The starting design is a 77-residue minibinder that rests against pyridoxamine 5'-phosphate oxidase from Cellulomonas, mainly through its first helix, with support from its second. All structures and binding outcomes here are computed, and none has been measured.

Target: MTGPRSTEQRRQDALYRLGHDVDAWVATTDTDTGTPRLTPLSFLWHDEALLFSTSAGSPTARNLATNPSVQVGIGLTRDVVLVQGTVETLPAISEELGDAFAAKAGFDPRTLSTAYPYFRLMPRTIQVWREEDELAGRWVMRGGVWQ

Starting binder: QISDDDYELKLFEGRRLLREVLQERRRRARRRGGGGPSAEEEAAVEARLNELFKQFVASTDEDEMNDIMAQMDALRN

Computed backbone of the complex, before any changes:
Amino acid sequence: MTGPRSTEQRRQDALYRLGHDVDAWVATTDTDTGTPRLTPLSFLWHDEALLFSTSAGSPTARNLATNPSVQVGIGLTRDVVLVQGTVETLPAISEELGDAFAAKAGFDPRTLSTAYPYFRLMPRTIQVWREEDELAGRWVMRGGVWQ
Amino acid sequence: QISDDDYELKLFEGRRLLREVLQERRRRARRRGGGGPSAEEEAAVEARLNELFKQFVASTDEDEMNDIMAQMDALRN
């Protein structure tokens, strides 16, 4: 078999997954209890960030209101793309971005009967690795900068 | 009435169903090579699917949501 992927190949593979995968596991934490929550959400990769939307009353949204730290797992545990960063709640969304999200995610939060805020995750680290021989060099982004 | 937690997961499942039905119909239309339903007929089914999804999202009753999902699934054929 081939050896580990180069940093550039891993960056391209991560960008491919971010651009094409629709759903991801999103981990949030209750600030008061420390209780973690892991929820599948649809996302849009746009302008170097991930965009999510879920019900304002959901445990996920409640966690994000007081704890902006998030991890996102995309794909399989044997083909890891793991994003860590911080989330901000968007006060408004442009028509263009709202349309892009709806097209990618398959639903339009702007039309829903209950409030569905948009959350924007700014990546700080991204890990990409498949096997033990890829543990070295797994950080394709650190400090918000592609490596 | 459906809880916010259950609604979040139900919405996720409904979206996946909508996407699956659309993909399957488009795949079958390609195999028929134009001998099957017209573009107008497929557009009508897609419009029906989207209308059902709008009703699904607006619902707060789990049984109603399940019924709508069953109707969406029936359009797979």

On helix 1, the binder's Asp5 and Glu8 form salt bridges with the target's Arg37, and its Arg15 forms one with the target's Asp23. The binder's Phe12 lies against the target's Asp23 and Pro40, while its Tyr7, Leu11, Phe53 and Val57 cover a patch made of the target's Phe107, Leu112 and Tyr116. Each variant alters the binder and is compared with the baseline, the best design so far.

A58G removes a helix 2 methyl group that grazes the target's Ser113. It yields a binder predicted to grip about as firmly as the baseline, and is not kept. The pose shifts: the binder's Arg15 loses its polar contacts while its Glu8, Arg19 and Phe53 gain contacts, so the changes may cancel.

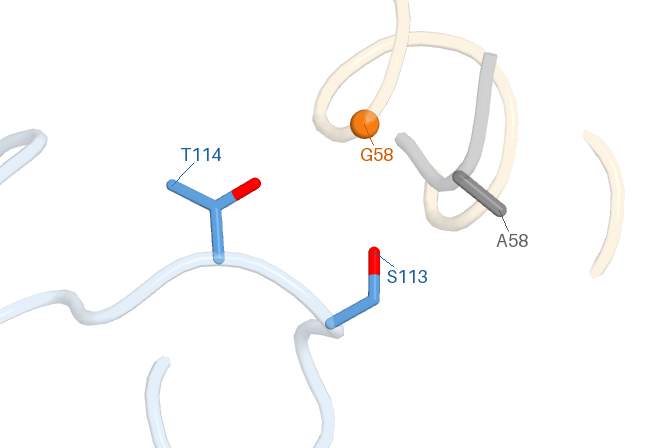
A58G beside the target's Ser113 and Thr114, with the old side chain gray, the new one orange and target residues blue. Only one of the repeated predictions is pictured each time, with dashes for its possible hydrogen bonds; the text counts only contacts that most of the models share.

E8L replaces the glutamate that pairs with the target's Arg37 and hydrogen-bonds to its Thr54. This pushes predicted binding sharply downward. No reliable pose emerges, probably because leucine can supply neither the charge nor the hydrogen bond.

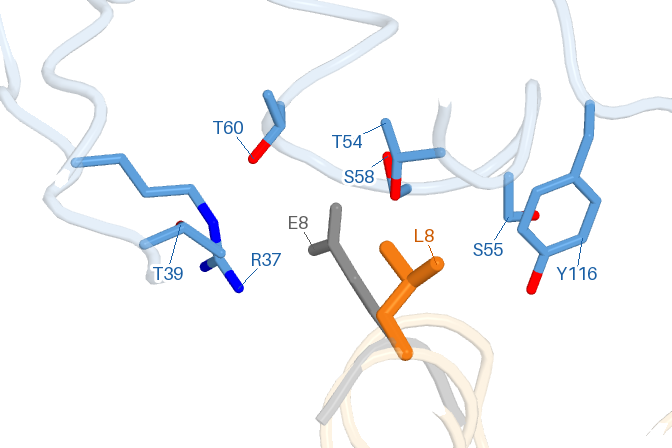
E8L laid onto the earlier pose, near the target's Arg37, Thr54 and Thr60.

E8P puts proline in place of the same Arg37 partner. The variant is likely a far poorer binder, and its placement is uncertain. Proline also lacks the carboxylate and may distort the helix besides.

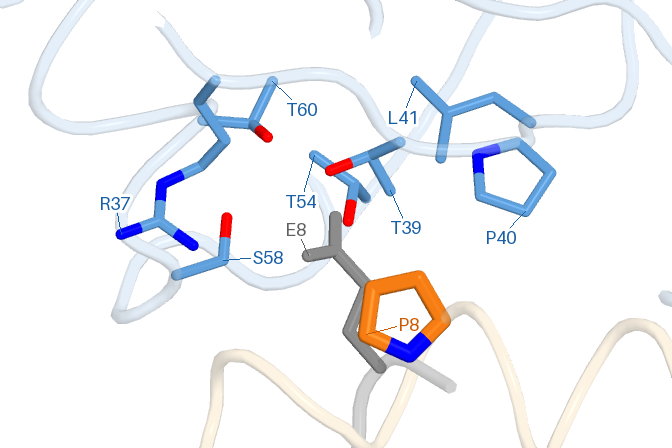
E8P with the target's Arg37, Thr39 and Thr54.

E8R and L11P together reverse the charge facing the target's Arg37 and replace a leucine lying on its Phe107 and Tyr116. The modelled hold becomes much looser, with no dependable pose. Charge repulsion and a disrupted helix are both plausible, but their effects cannot be separated.

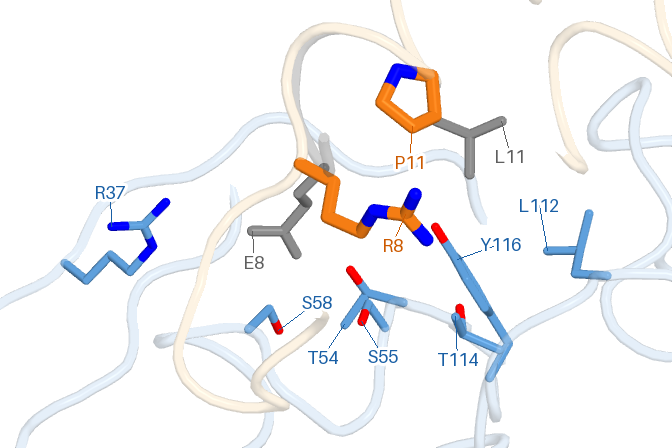
E8R and L11P laid onto the earlier pose, near the target's Arg37, Leu112 and Tyr116.

Q23E adds charge at a helix 1 position with no lasting target contact. The binder is expected to bind about the same, and the baseline stands. Glutamate stays clear of the target too, which probably explains the indifference.

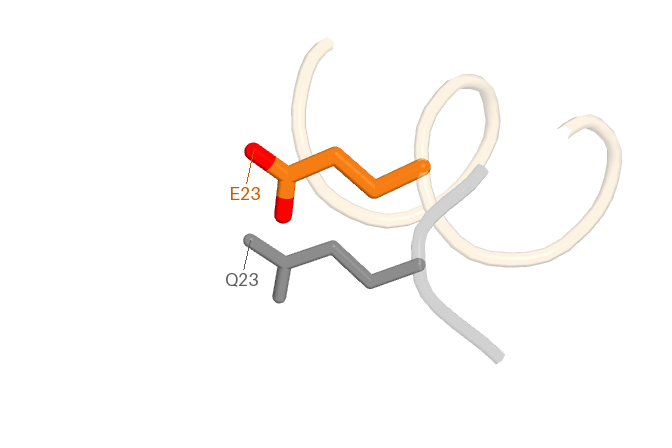
Q23E, with no target residue close enough to draw.

L11Y enlarges the binder's leucine on the target's Phe107 and Tyr116. The predicted grip is less firm, and the complex cannot be placed with confidence. A rigid ring with a hydroxyl may fit poorly where leucine sits.

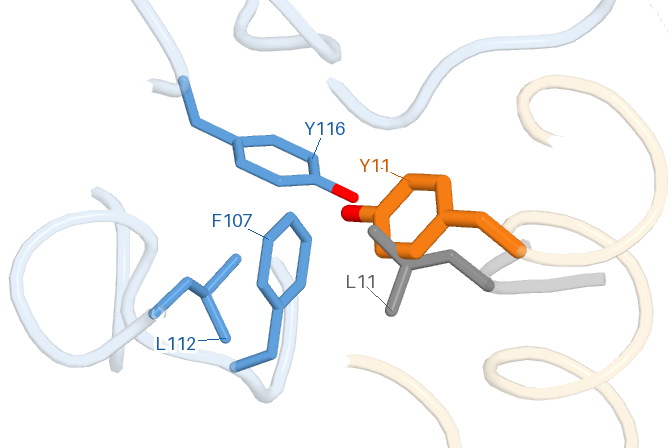
L11Y with the target's Phe107, Leu112 and Tyr116.

L18M changes a residue that only brushes the target's Gly106. Computed binding hardly moves, so leucine stays. Methionine also reaches the target's Phe107, but apparently too lightly to matter.

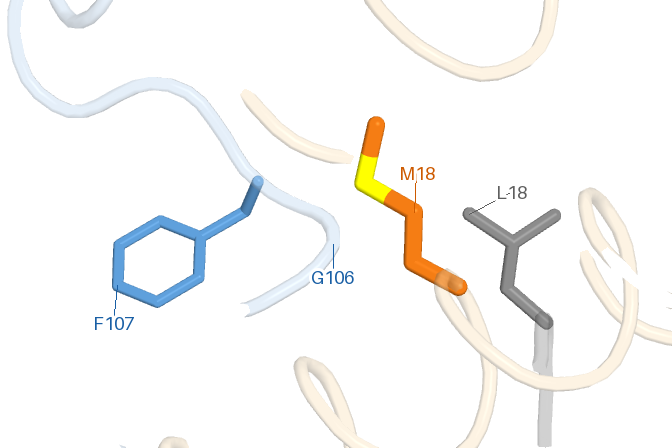
L18M beside the target's Gly106 and Phe107.

R19M removes the charge from an arginine that just touches the target's Val22. The result is likely a poorer binder, with no trustworthy pose. That faint contact does not explain the loss, though the arginine's polar tip may matter.

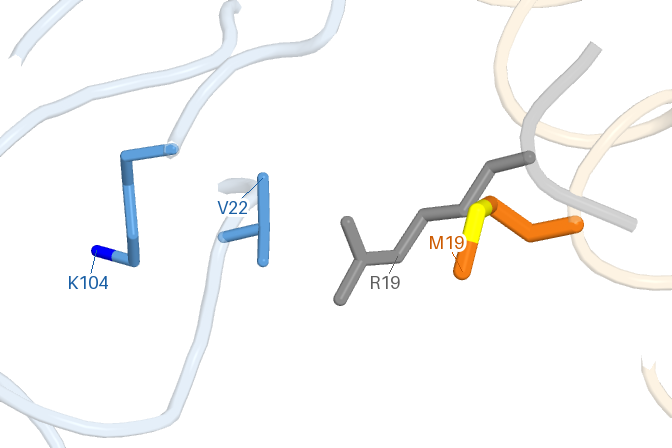
R19M near the target's Val22 and Lys104.

R19F tries an aromatic ring at the same spot beside the target's Val22. The predicted hold is looser, and the pose is again unresolved. Both hydrophobic replacements suggest that this position needs more than nonpolar bulk.

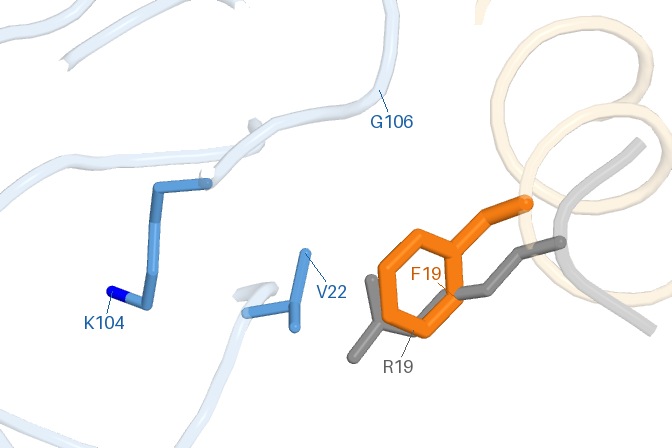
R19F near the target's Val22, Lys104 and Gly106.

Y7R exchanges a ring resting on the target's Tyr116 for a flexible cation. This variant is expected to bind better and becomes the baseline. The binder's Arg7 merely skims the target's Ser55, but contacts elsewhere rearrange. Its Leu11 leaves the target's Tyr116, its Glu8 gains the target's Pro59, and its Arg19 takes over from Arg15 in bonding to the target's Asp23 and Ala105 backbone. The benefit seems to be indirect.

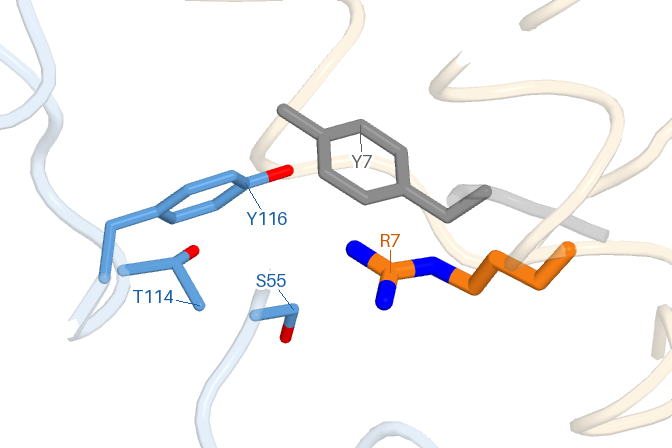
Y7R with the target's Ser55, Thr114 and Tyr116.

R19Q shortens and neutralizes an arginine that now lies against the target's Val22, pairs with Asp23, and hydrogen-bonds to Ser42 and the Ala105 backbone. The modelled grip weakens. Glutamine only rests on the target's Gly106. As with methionine and phenylalanine, it probably lacks the combination of reach and positive charge that suits this site.

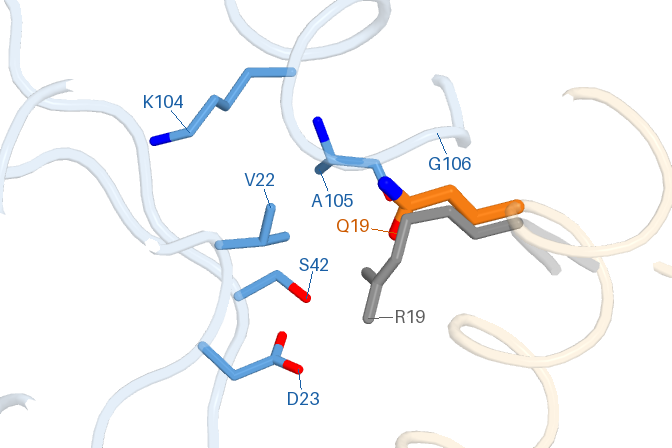
R19Q with the target's Val22, Asp23, Ser42, Ala105 and Gly106.

E8A and A58S come together. The binder's Glu8 currently pairs with the target's Arg37 and hydrogen-bonds to its Ser58 and Thr60, while the binder's Ala58 grazes the target's Ser113 and Thr114. Predicted binding falls steeply, leaving no credible pose. Earlier results make the missing glutamate the likelier cause, although neither substitution is tested alone.

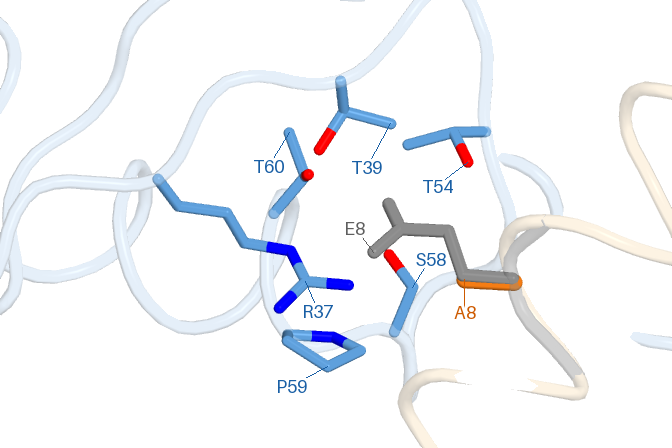
E8A laid onto the earlier pose, near the target's Arg37, Ser58 and Thr60.

F53L trims a helix 2 ring that contacts the target's Phe107 and Leu112. The variant is likely a far better binder and is carried forward with Y7R. Leucine keeps only the Leu112 contact, while the binder's Arg15 gains packing and a hydrogen bond with the target's Tyr116. The smaller side chain may let the helices settle more comfortably, though the contacts hardly explain so large a gain.

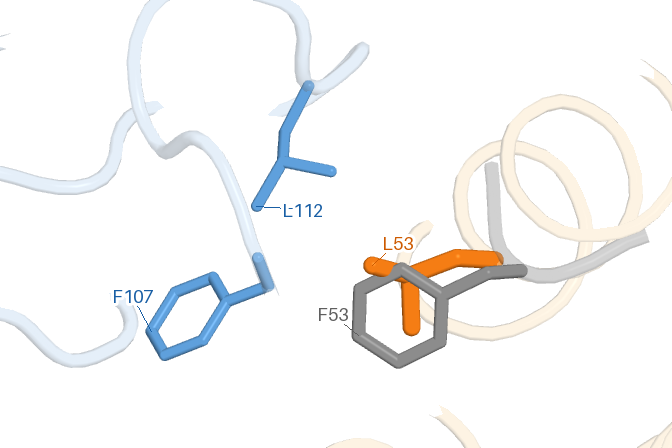
F53L against the target's Phe107 and Leu112.

R15Y replaces the arginine that now lies on the target's Phe107 and Tyr116 and hydrogen-bonds to the latter. The computed hold is about unchanged, and the baseline remains. Tyrosine reproduces these interactions, suggesting that positive charge is dispensable here.

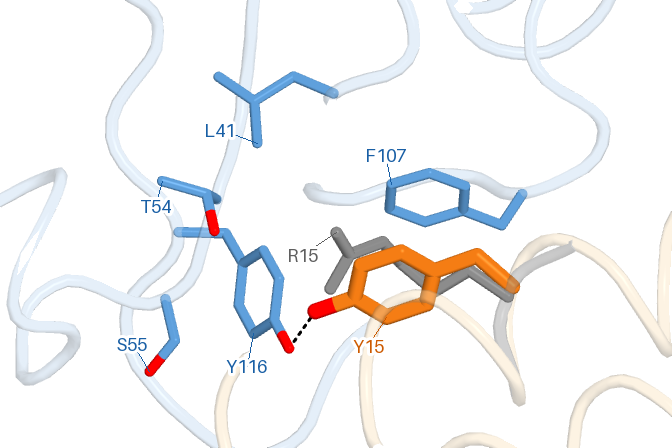
R15Y with the target's Phe107 and Tyr116.

L9S and F12Y alter a leucine barely in reach of the target's Pro40 and a phenylalanine nestled against its Asp23, Pro40 and Leu41. The pair is expected to bind worse. Serine makes no lasting contact, while tyrosine keeps the packing and adds a hydrogen bond to Asp23. However, the binder's Glu8 loses its bond to the target's Thr60 backbone, and its Arg19 packing on Ala105 disappears. These losses may outweigh the new bond, and either substitution could be responsible.

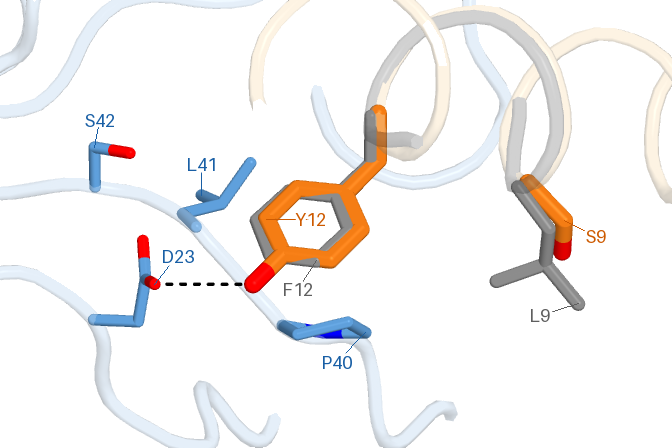
F12Y and L9S with the target's Asp23, Pro40, Leu41 and Ser42.

E8P and R15I remove the binder's links to the target's Arg37 and Thr60 and its hydrogen bond to Tyr116. The predicted grip is far less firm, and no pose is convincing. E8P alone caused a similar drop earlier, so little can be inferred about isoleucine.

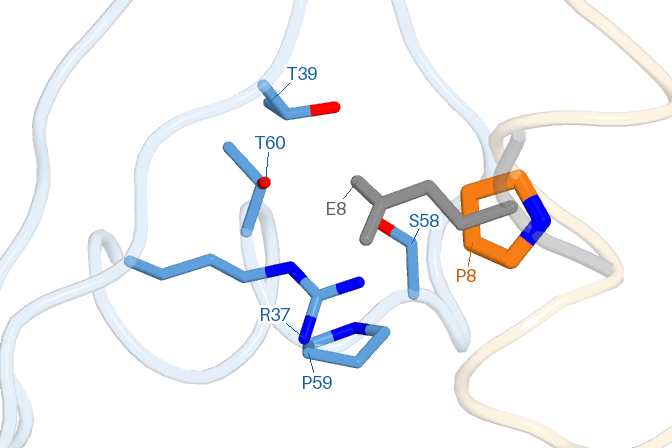
E8P with the target's Arg37, Ser58, Pro59 and Thr60.

R15E and L22K reverse the charge on the target's Phe107 and Tyr116 and replace a leucine that brushes its Gly106. Predicted binding rises, and both are kept. The binder's Glu15 retains Phe107 packing and the Tyr116 hydrogen bond, its Lys22 bonds to the target's Gly106 backbone, and its Leu18 and Leu53 now pack against Phe107. The added contacts plausibly help, but neither substitution can be credited alone.

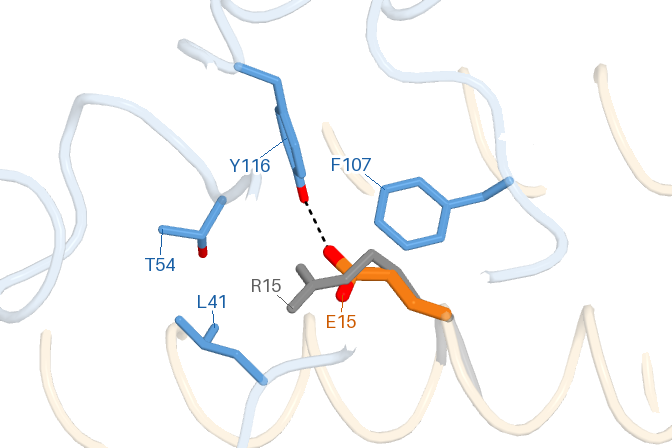
R15E with the target's Leu41, Thr54, Phe107 and Tyr116.

The best design overall carries Y7R, R15E, L22K and F53L. It has a confidently modelled interface and is predicted to bind far better than the start.

Final binder: QISDDDRELKLFEGERLLREVKQERRRRARRRGGGGPSAEEEAAVEARLNELLKQFVASTDEDEMNDIMAQMDALRN

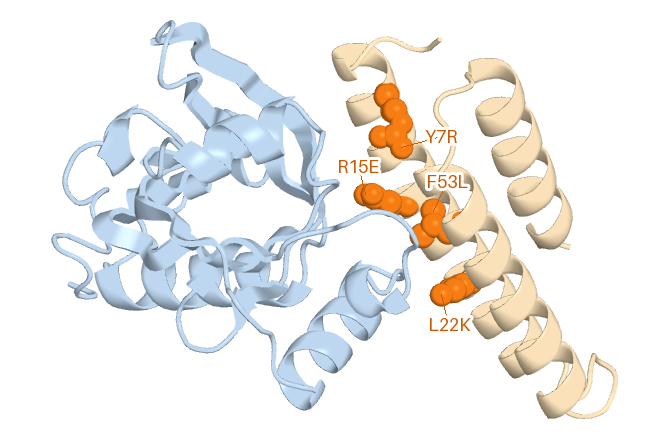
The final complex, with the target pale blue, the binder pale orange and the changed side chains as orange spheres.

For this target, the predictions favor two charged anchors on helix 1. The binder's Glu8, joined by Asp5, meets the target's Arg37 and also bonds to Thr60. The binder's Arg19 reaches the target's Asp23, Ser42 and Ala105 backbone. Between the anchors, the binder's Phe12 covers the target's Pro40 and Leu41.

Around the target's Phe107, Leu112 and Tyr116, the predictions favor moderately sized aliphatic residues, as in the binder's Leu18, Leu53 and Val57. Binder position 15 accepts positive, neutral or negative side chains that can hydrogen-bond to the target's Tyr116. Arginine is preferred to tyrosine at position 7, and lysine at 22, paired with Glu15, reaches the target's backbone. The changes to avoid are losing the carboxylate at 8, putting an uncharged residue at 19, enlarging Leu11 to tyrosine and combining L9S with F12Y.